# Swaps in a minibinder against an Actinomyces divergent AAA domain protein

Target sequence: MIVDEQDLLEALARLELEGGDCLDLEAKTFSEYSRDALGQTLSAFANLPSGGTILLGVNPVAVVGIQDPREQIQALVSQARQGFSTEILVDVRSIELEGRTVVVANVQEVPTNAKPCRWKENGASYLRQYDGDYRMSFQEEQ

Starting minibinder: GPARKRTRLRILKVIKRILERELKELKESGGDNGEAIEILEKIIKLLEIAIEIIEKASGSDAHKIARYVFAVAYRSLKLLKELEDDDDQ

The two are predicted to dock like this:
Amino acid sequence: MIVDEQDLLEALARLELEGGDCLDLEAKTFSEYSRDALGQTLSAFANLPSGGTILLGVNPVAVVGIQDPREQIQALVSQARQGFSTEILVDVRSIELEGRTVVVANVQEVPTNAKPCRWKENGASYLRQYDGDYRMSFQEEQ
Amino acid sequence: GPARKRTRLRILKVIKRILERELKELKESGGDNGEAIEILEKIIKLLEIAIEIIEKASGSDAHKIARYVFAVAYRSLKLLKELEDDDDQ
Repeated sequence: MIVDEQDLLEALARLELEGGDCLDLEAKTFSEYSRDALGQTLSAFANLPSGGTILLGVNPVAVVGIQDPREQIQALVSQARQGFSTEILVDVRSIELEGRTVVVANVQEVPTNAKPCRWKENGASYLRQYDGDYRMSFQEEQ
Repeated sequence: GPARKRTRLRILKVIKRILERELKELKESGGDNGEAIEILEKIIKLLEIAIEIIEKASGSDAHKIARYVFAVAYRSLKLLKELEDDDDQ
């Protein structure tokens, strides 16, 4: 769980060591995050043991910041509440790093009996693998 | 820019702390890890050199040199991991 500047620096160091992406960590710029792309990542982290964290304002390891962090936080919280087959609990905050704002969404794993957590009511569910989110097959959902 | 350089330095220092923690755990594990320990100590020393270069130099050339040193250290870690996997007999 990333809650302060030191946690954010450790996450960025982890991304650098692991070549840009981690199993439990996703970094994107604002322009890379459509509502559908964000929904896929939220579903994948909600299905992942121990959940994961999304960083908005990082490209791939460079801090670029985000201009409207309040709007992004509100959108993320609303989407996690209402956009999935099971509500996803998120801790969404902004962290300042060297004069730039990064929005951080810590995504809690849903209970086992609520898996698979689907993006949209009758939509697909997603599985986190090392380099991204993958749509679950029918067999994986079982 | 100056802000980007400062952030990069902080990230490199955090990477050094992570590797130092891994080194401590490796020494405390009680396994036959002598070669891995020696290699990790050298990688940490290379990272110290890269940090010093960035701190003492100005301009983009120092930043490029430090990124090259870091890339060598990272590649060396990756090769060490591959060699350990090949030695499983």

All structures and binding effects described here are predicted by computation, and none is measured in a laboratory.

## Glutamate in place of Lys27

This swap reverses a charge in the binder's first helix. The starting design, which is the first parent, has no reliable pose, so Lys27 has no assignable contacts. Predicted binding is essentially unchanged. The variant also lacks a dependable pose, and the parent stays.

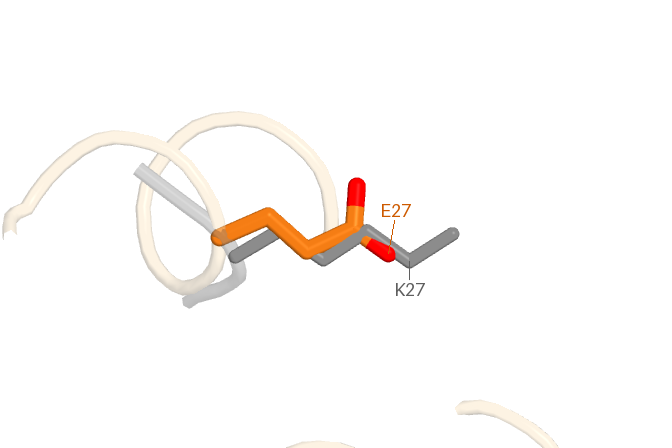
Glutamate in place of Lys27, with the old side chain gray and the new one orange; target residues, blue in close-ups, are too distant to be drawn here. In every panel, a dashed line is a polar contact in that particular model; the text follows the consensus of the predictions, so the two can differ.

## Glutamine in place of Arg6

Binder Arg6, early in the first helix and without known partners, gives way to a neutral side chain. The swap is expected neither to help nor to hurt. Placement on the target remains uncertain, and the swap is dropped.

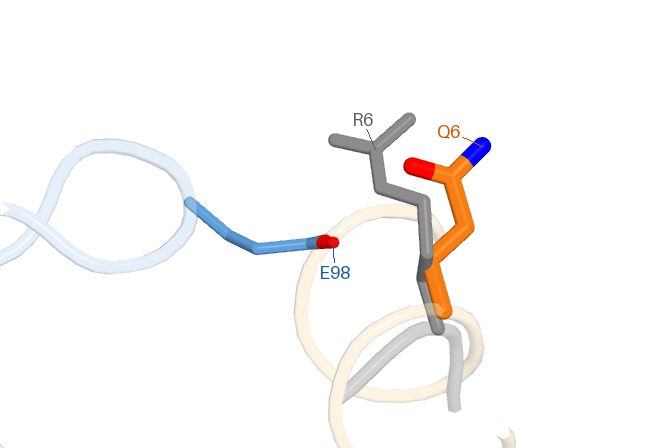
Glutamine in place of Arg6, with target Glu98.

## Glutamine in place of Arg10, methionine in place of Ile11, alanine in place of Val14

These binder residues lie close together on the first helix, their contacts unresolved. Predicted affinity is lower, so the parent is kept. No trustworthy pose emerges, and the loss cannot be assigned to any one swap.

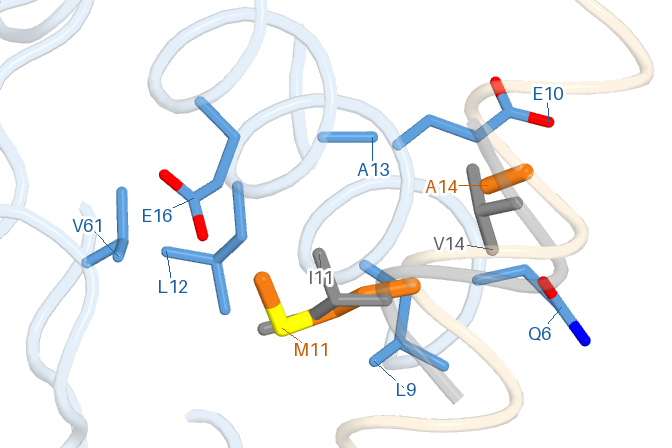
Methionine in place of Ile11 and alanine in place of Val14, with target Leu9, Glu10, Leu12 and Ala13.

## Tryptophan in place of Ile11

A large aromatic ring replaces a branched side chain with no established partner in the binder's first helix. The variant is less likely to bind, by the model, and is set aside. Bulk may be the problem, but no firm pose supports that inference.

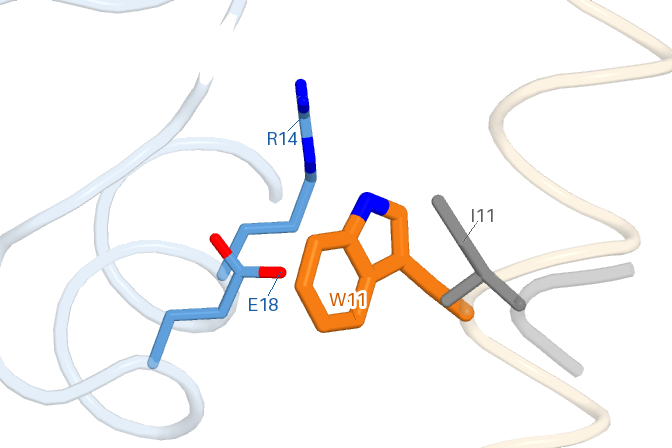
Tryptophan in place of Ile11, with the old binder overlaid on the new pose and target Arg14 and Glu18 drawn.

## Histidine in place of Arg6

Binder Arg6, still without defined contacts, becomes a shorter, mostly neutral residue. Predicted affinity stays about level. As with glutamine, the pose is unsettled and the parent remains.

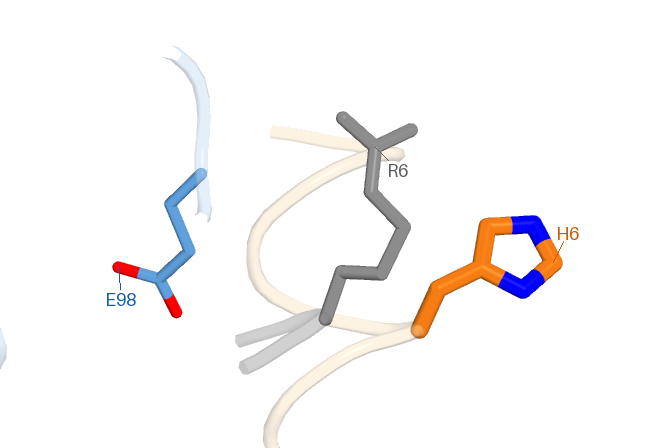
Histidine in place of Arg6, with target Glu98.

## Phenylalanine in place of Ile15

This swap puts a ring on the binder's first helix, where the partners of Ile15 are unknown. It is predicted to destabilize the complex and is discarded. There are no reliable contacts to explain why.

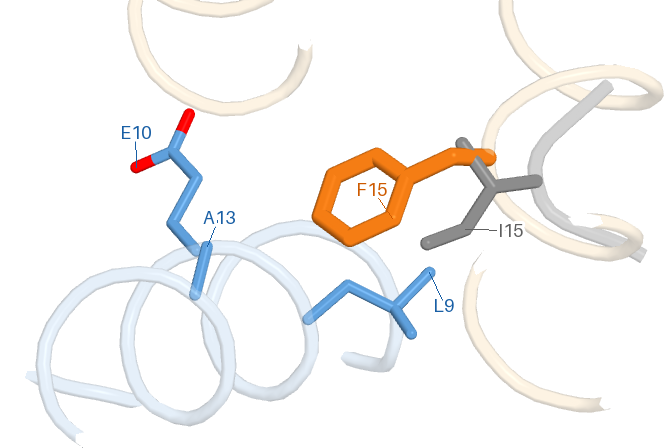
Phenylalanine in place of Ile15, with the old binder overlaid on the new pose and target Leu9, Glu10 and Ala13 drawn.

## Alanine in place of Arg10

Binder Arg10, whose contacts are also undefined, loses its charge and most of its length. Predicted binding holds roughly steady, and the parent is retained. With neither design convincingly docked, this says little about what the arginine could contribute.

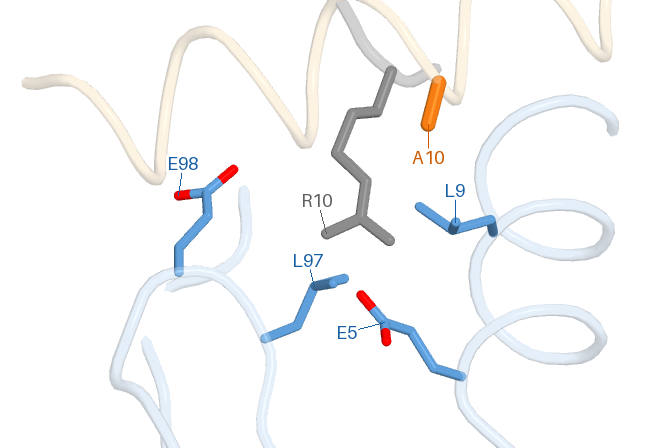
Alanine in place of Arg10, with target Glu5, Leu9, Leu97 and Glu98.

## Valine in place of Tyr74

In the binder's third helix, a small branched residue replaces a tyrosine with no assignable contacts. Predicted binding is greatly improved, and this variant becomes the parent. It has a defined pose, yet Val74 makes no consistent contact with the target. The bulky ring may have obstructed docking or altered the packing of the binder's helices, though the contacts do not settle this.

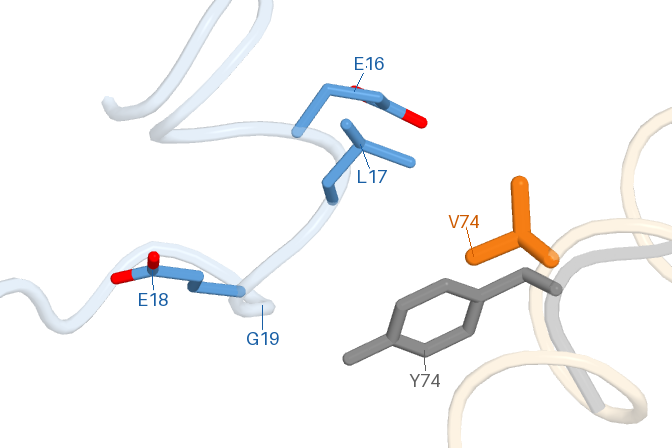
Valine in place of Tyr74, with target Glu16, Leu17, Glu18 and Gly19.

## Isoleucine in place of Thr7

Thr7, in the binder's first helix, only grazes target Val63, Leu97 and Glu98. The swap is predicted to stabilize the complex and is carried forward. Ile7 packs against those same residues, probably because its larger, nonpolar side chain suits the valine, the leucine and the carbon stem of the glutamate. Binder Arg4 also no longer sits near target Arg100, which may relieve some repulsion.

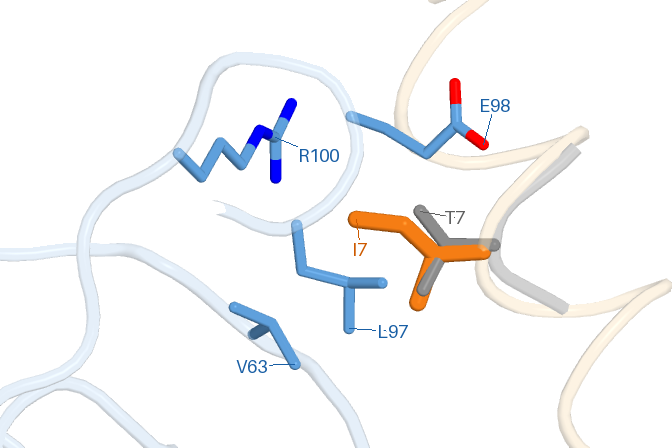
Isoleucine in place of Thr7, with target Val63, Leu97, Glu98 and Arg100.

## Leucine in place of Ile15

Binder Ile15 rests against Ala13, Glu16 and Leu17 on a target helix. Its isomer is expected to hurt, so isoleucine stays. Leu15 merely brushes Ala13, suggesting that side-chain shape matters here. Binder Leu77 gains packing on target Leu17, and binder Lys81 forms a salt bridge with target Glu18, but these apparently fail to compensate.

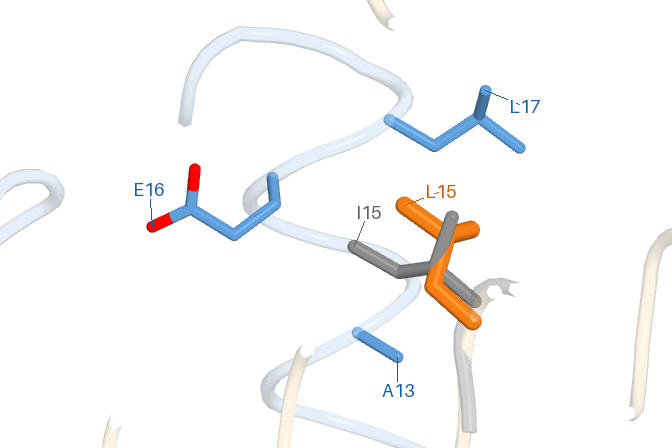
Leucine in place of Ile15, with target Ala13, Glu16 and Leu17.

## Aspartate in place of Gly1, lysine in place of Arg10, leucine in place of Ile43

Binder Arg10 forms salt bridges with target Glu5 and Glu98 and lies against Leu9. Neither Gly1, in the binder's opening loop, nor Ile43, in its second helix, has a lasting target contact. Predicted binding is reduced, and none of the swaps is kept. Yet Asp1 pairs with target Arg100, and Lys10 preserves the arginine's contacts while also packing on Glu98. Leu43 has no steady partner. These contacts do not account for the loss.

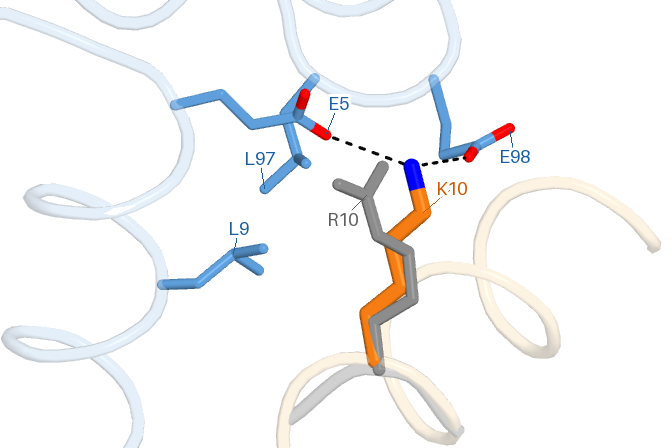
Lysine in place of Arg10, with target Glu5, Leu9, Leu97 and Glu98.

## Asparagine in place of Arg6, valine in place of Ile7, phenylalanine in place of Ile15

Binder Arg6 lies along target Glu98 and forms a salt bridge with it. Binder Ile7 packs against target Val63, Leu97 and Glu98, and binder Ile15 against Ala13, Glu16 and Leu17. Predicted affinity is much lower, and the parent stands. The variant has no dependable pose. Lost charge, lighter packing and an awkward ring could each contribute, but their effects cannot be separated.

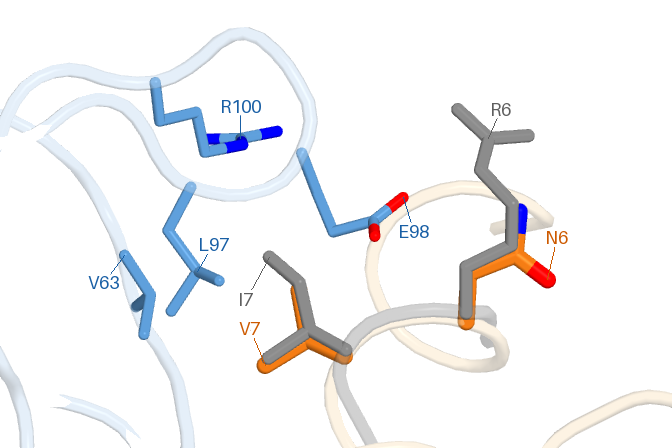
Valine in place of Ile7 and asparagine in place of Arg6, with target Val63, Leu97, Glu98 and Arg100.

## Tyrosine in place of Arg10

Here the binder arginine that links target Glu5 and Glu98 across Leu9 becomes aromatic. The variant is far less likely to bind, by the model, and is dropped. It no longer docks reliably. A rigid, neutral ring cannot form the salt bridges and may also crowd the site.

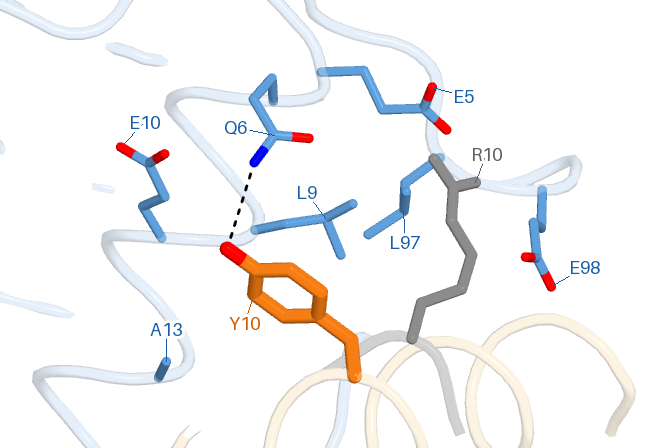
Tyrosine in place of Arg10, with target Glu5, Leu9, Leu97 and Glu98.

## Glutamate in place of Arg6, threonine in place of Ile11, isoleucine in place of Leu77

Binder Arg6 pairs with target Glu98, and binder Ile11 packs against target Leu12 and Ala13. Leu77, in the binder's third helix, lightly touches target Leu17. Together the swaps are predicted to destabilize the complex severely, and all are discarded. The pose becomes uncertain. Glu6 may repel Glu98, and Thr11 offers less nonpolar surface, but neither effect is isolated.

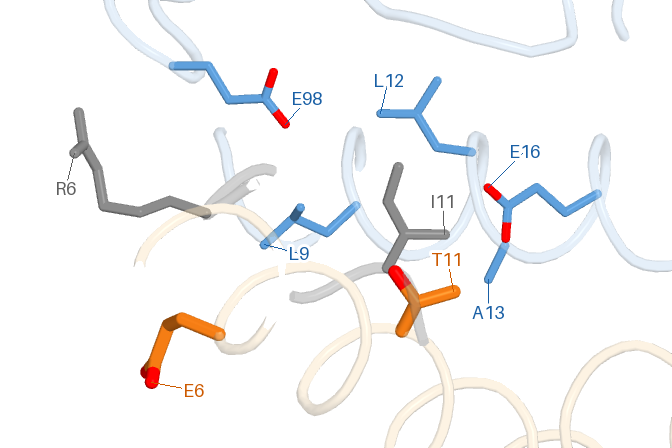
Threonine in place of Ile11 and glutamate in place of Arg6, with target Leu12, Ala13 and Glu98.

## Alanine in place of Ile7

Binder Ile7, nestled against target Val63, Leu97 and Glu98, is cut back to a methyl group. This is expected to hurt badly, so the parent stays. No credible pose remains. Together with the threonine comparison, this suggests that the patch needs a sizeable hydrophobic side chain.

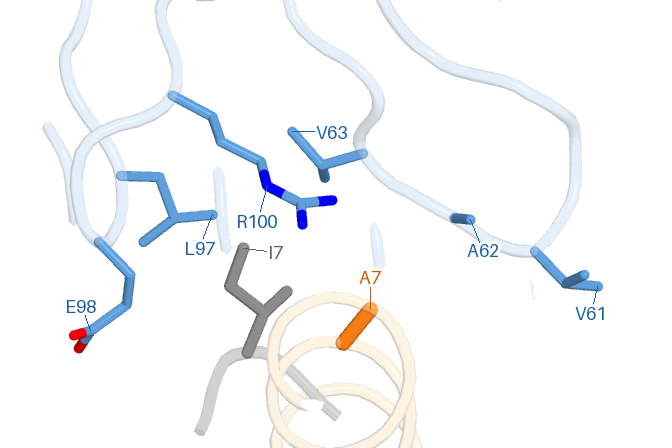
Alanine in place of Ile7, overlaid on the earlier design's pose, with target Val63, Leu97 and Glu98.

## Asparagine in place of Arg10

A short, neutral amide replaces the binder arginine that reaches target Glu5, Leu9 and Glu98. Predicted affinity is lower, and the swap is not kept. Asn10 still packs on Leu9 but forms no salt bridge, and binder Arg6 loses its bridge to Glu98 too. Positive charge and reach probably matter here once the binder is docked, which would explain why alanine made little difference in the starting design.

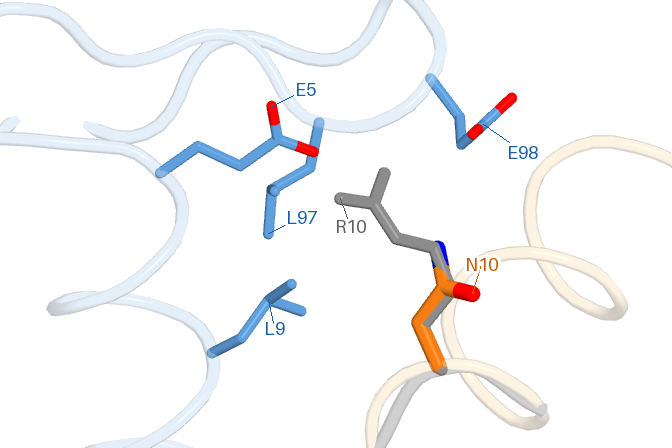
Asparagine in place of Arg10, with target Glu5, Leu9, Leu97 and Glu98.

## Glutamate in place of Arg8, alanine in place of Val14, glutamate in place of Ser29

All lie in the binder's first helix. Arg8 skims target Glu16, Val14 packs against target Leu9, Glu10 and Ala13, and Ser29 has no steady partner. Predicted binding is improved, making this variant the parent. Ala14 touches only Leu9, and neither new glutamate holds a target contact, but binder Arg21 gains a salt bridge with target Glu10. The smaller alanine may make room for that pairing. However, it also appeared in an earlier combination that fared worse, and no single swap can take the credit.

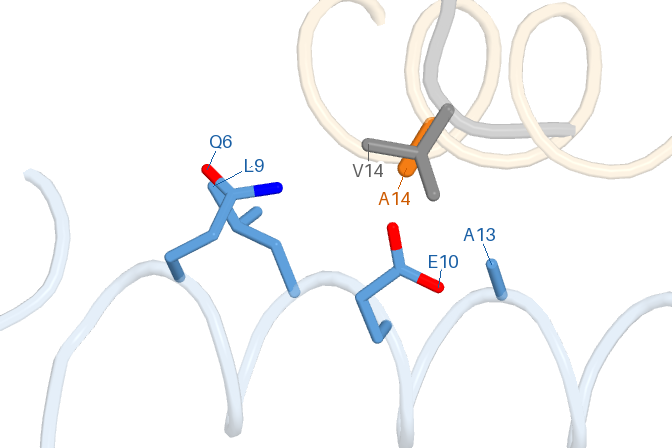
Alanine in place of Val14, with target Gln6, Leu9, Glu10 and Ala13.

## Histidine in place of Phe70

Phe70, in the binder's third helix, packs against target Glu16. The swap is expected to hurt, and phenylalanine is retained. His70 keeps that contact, so the contacts alone leave the loss unexplained. A smaller, more polar ring may cover the glutamate's carbon stem less well.

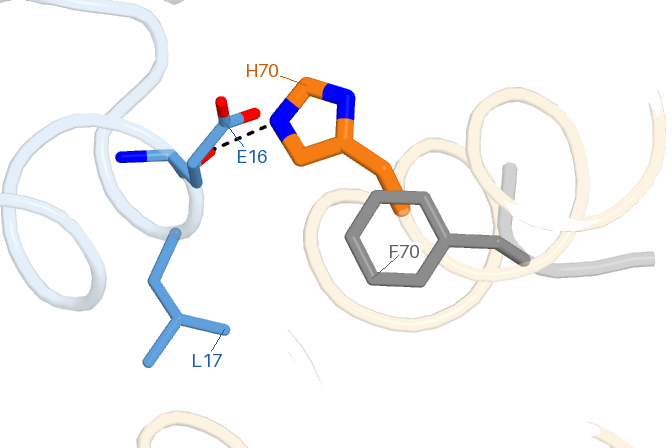
Histidine in place of Phe70, with target Glu16 and Leu17.

## The final design

The best design has isoleucine in place of Thr7, glutamate in place of Arg8, alanine in place of Val14, glutamate in place of Ser29 and valine in place of Tyr74. Its predicted binding is greatly improved over the start, and its interface is modelled with confidence.

Final sequence: GPARKRIELRILKAIKRILERELKELKEEGGDNGEAIEILEKIIKLLEIAIEIIEKASGSDAHKIARYVFAVAVRSLKLLKELEDDDDQ

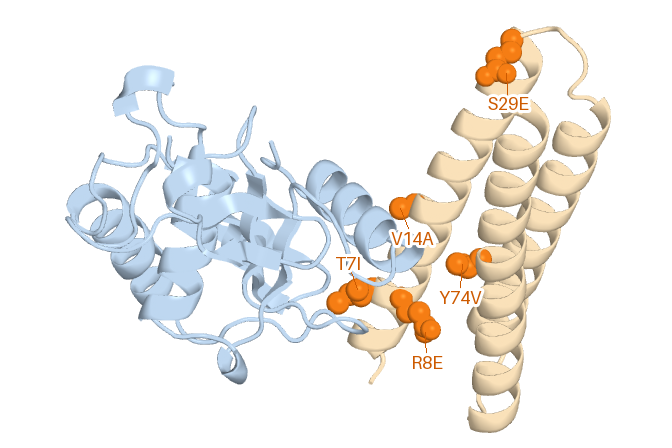
The final complex, with the target pale blue, the binder pale orange and the side chains that differ from the start as orange spheres.

## What this target wants from a binder

The predictions favor a helix that lays hydrophobic side chains along the target, flanked by arginines that meet its glutamates. Binder Ile7 covers target Val63, Leu97 and Glu98. Along the target helix, binder Ile11 meets Leu12, Ala14 meets Leu9, Ile15 meets Ala13, Glu16 and Leu17, and Ile18 meets Leu17. From the binder's third helix, Phe70 packs on target Glu16.

The salt bridges join binder Arg6 to target Glu98, Arg10 to Glu5 and Glu98, Arg21 to Glu10, and Arg67 to Glu16. Positions 18, 21 and 67 were never varied, so their preferences rest on modelled contacts alone.

The predictions disfavor small or polar residues at binder position 7, tyrosine or asparagine at 10, tryptophan at 11, leucine or phenylalanine at 15, and histidine at 70. They strongly prefer valine to tyrosine at 74, a reminder that a residue can matter without steadily touching the target.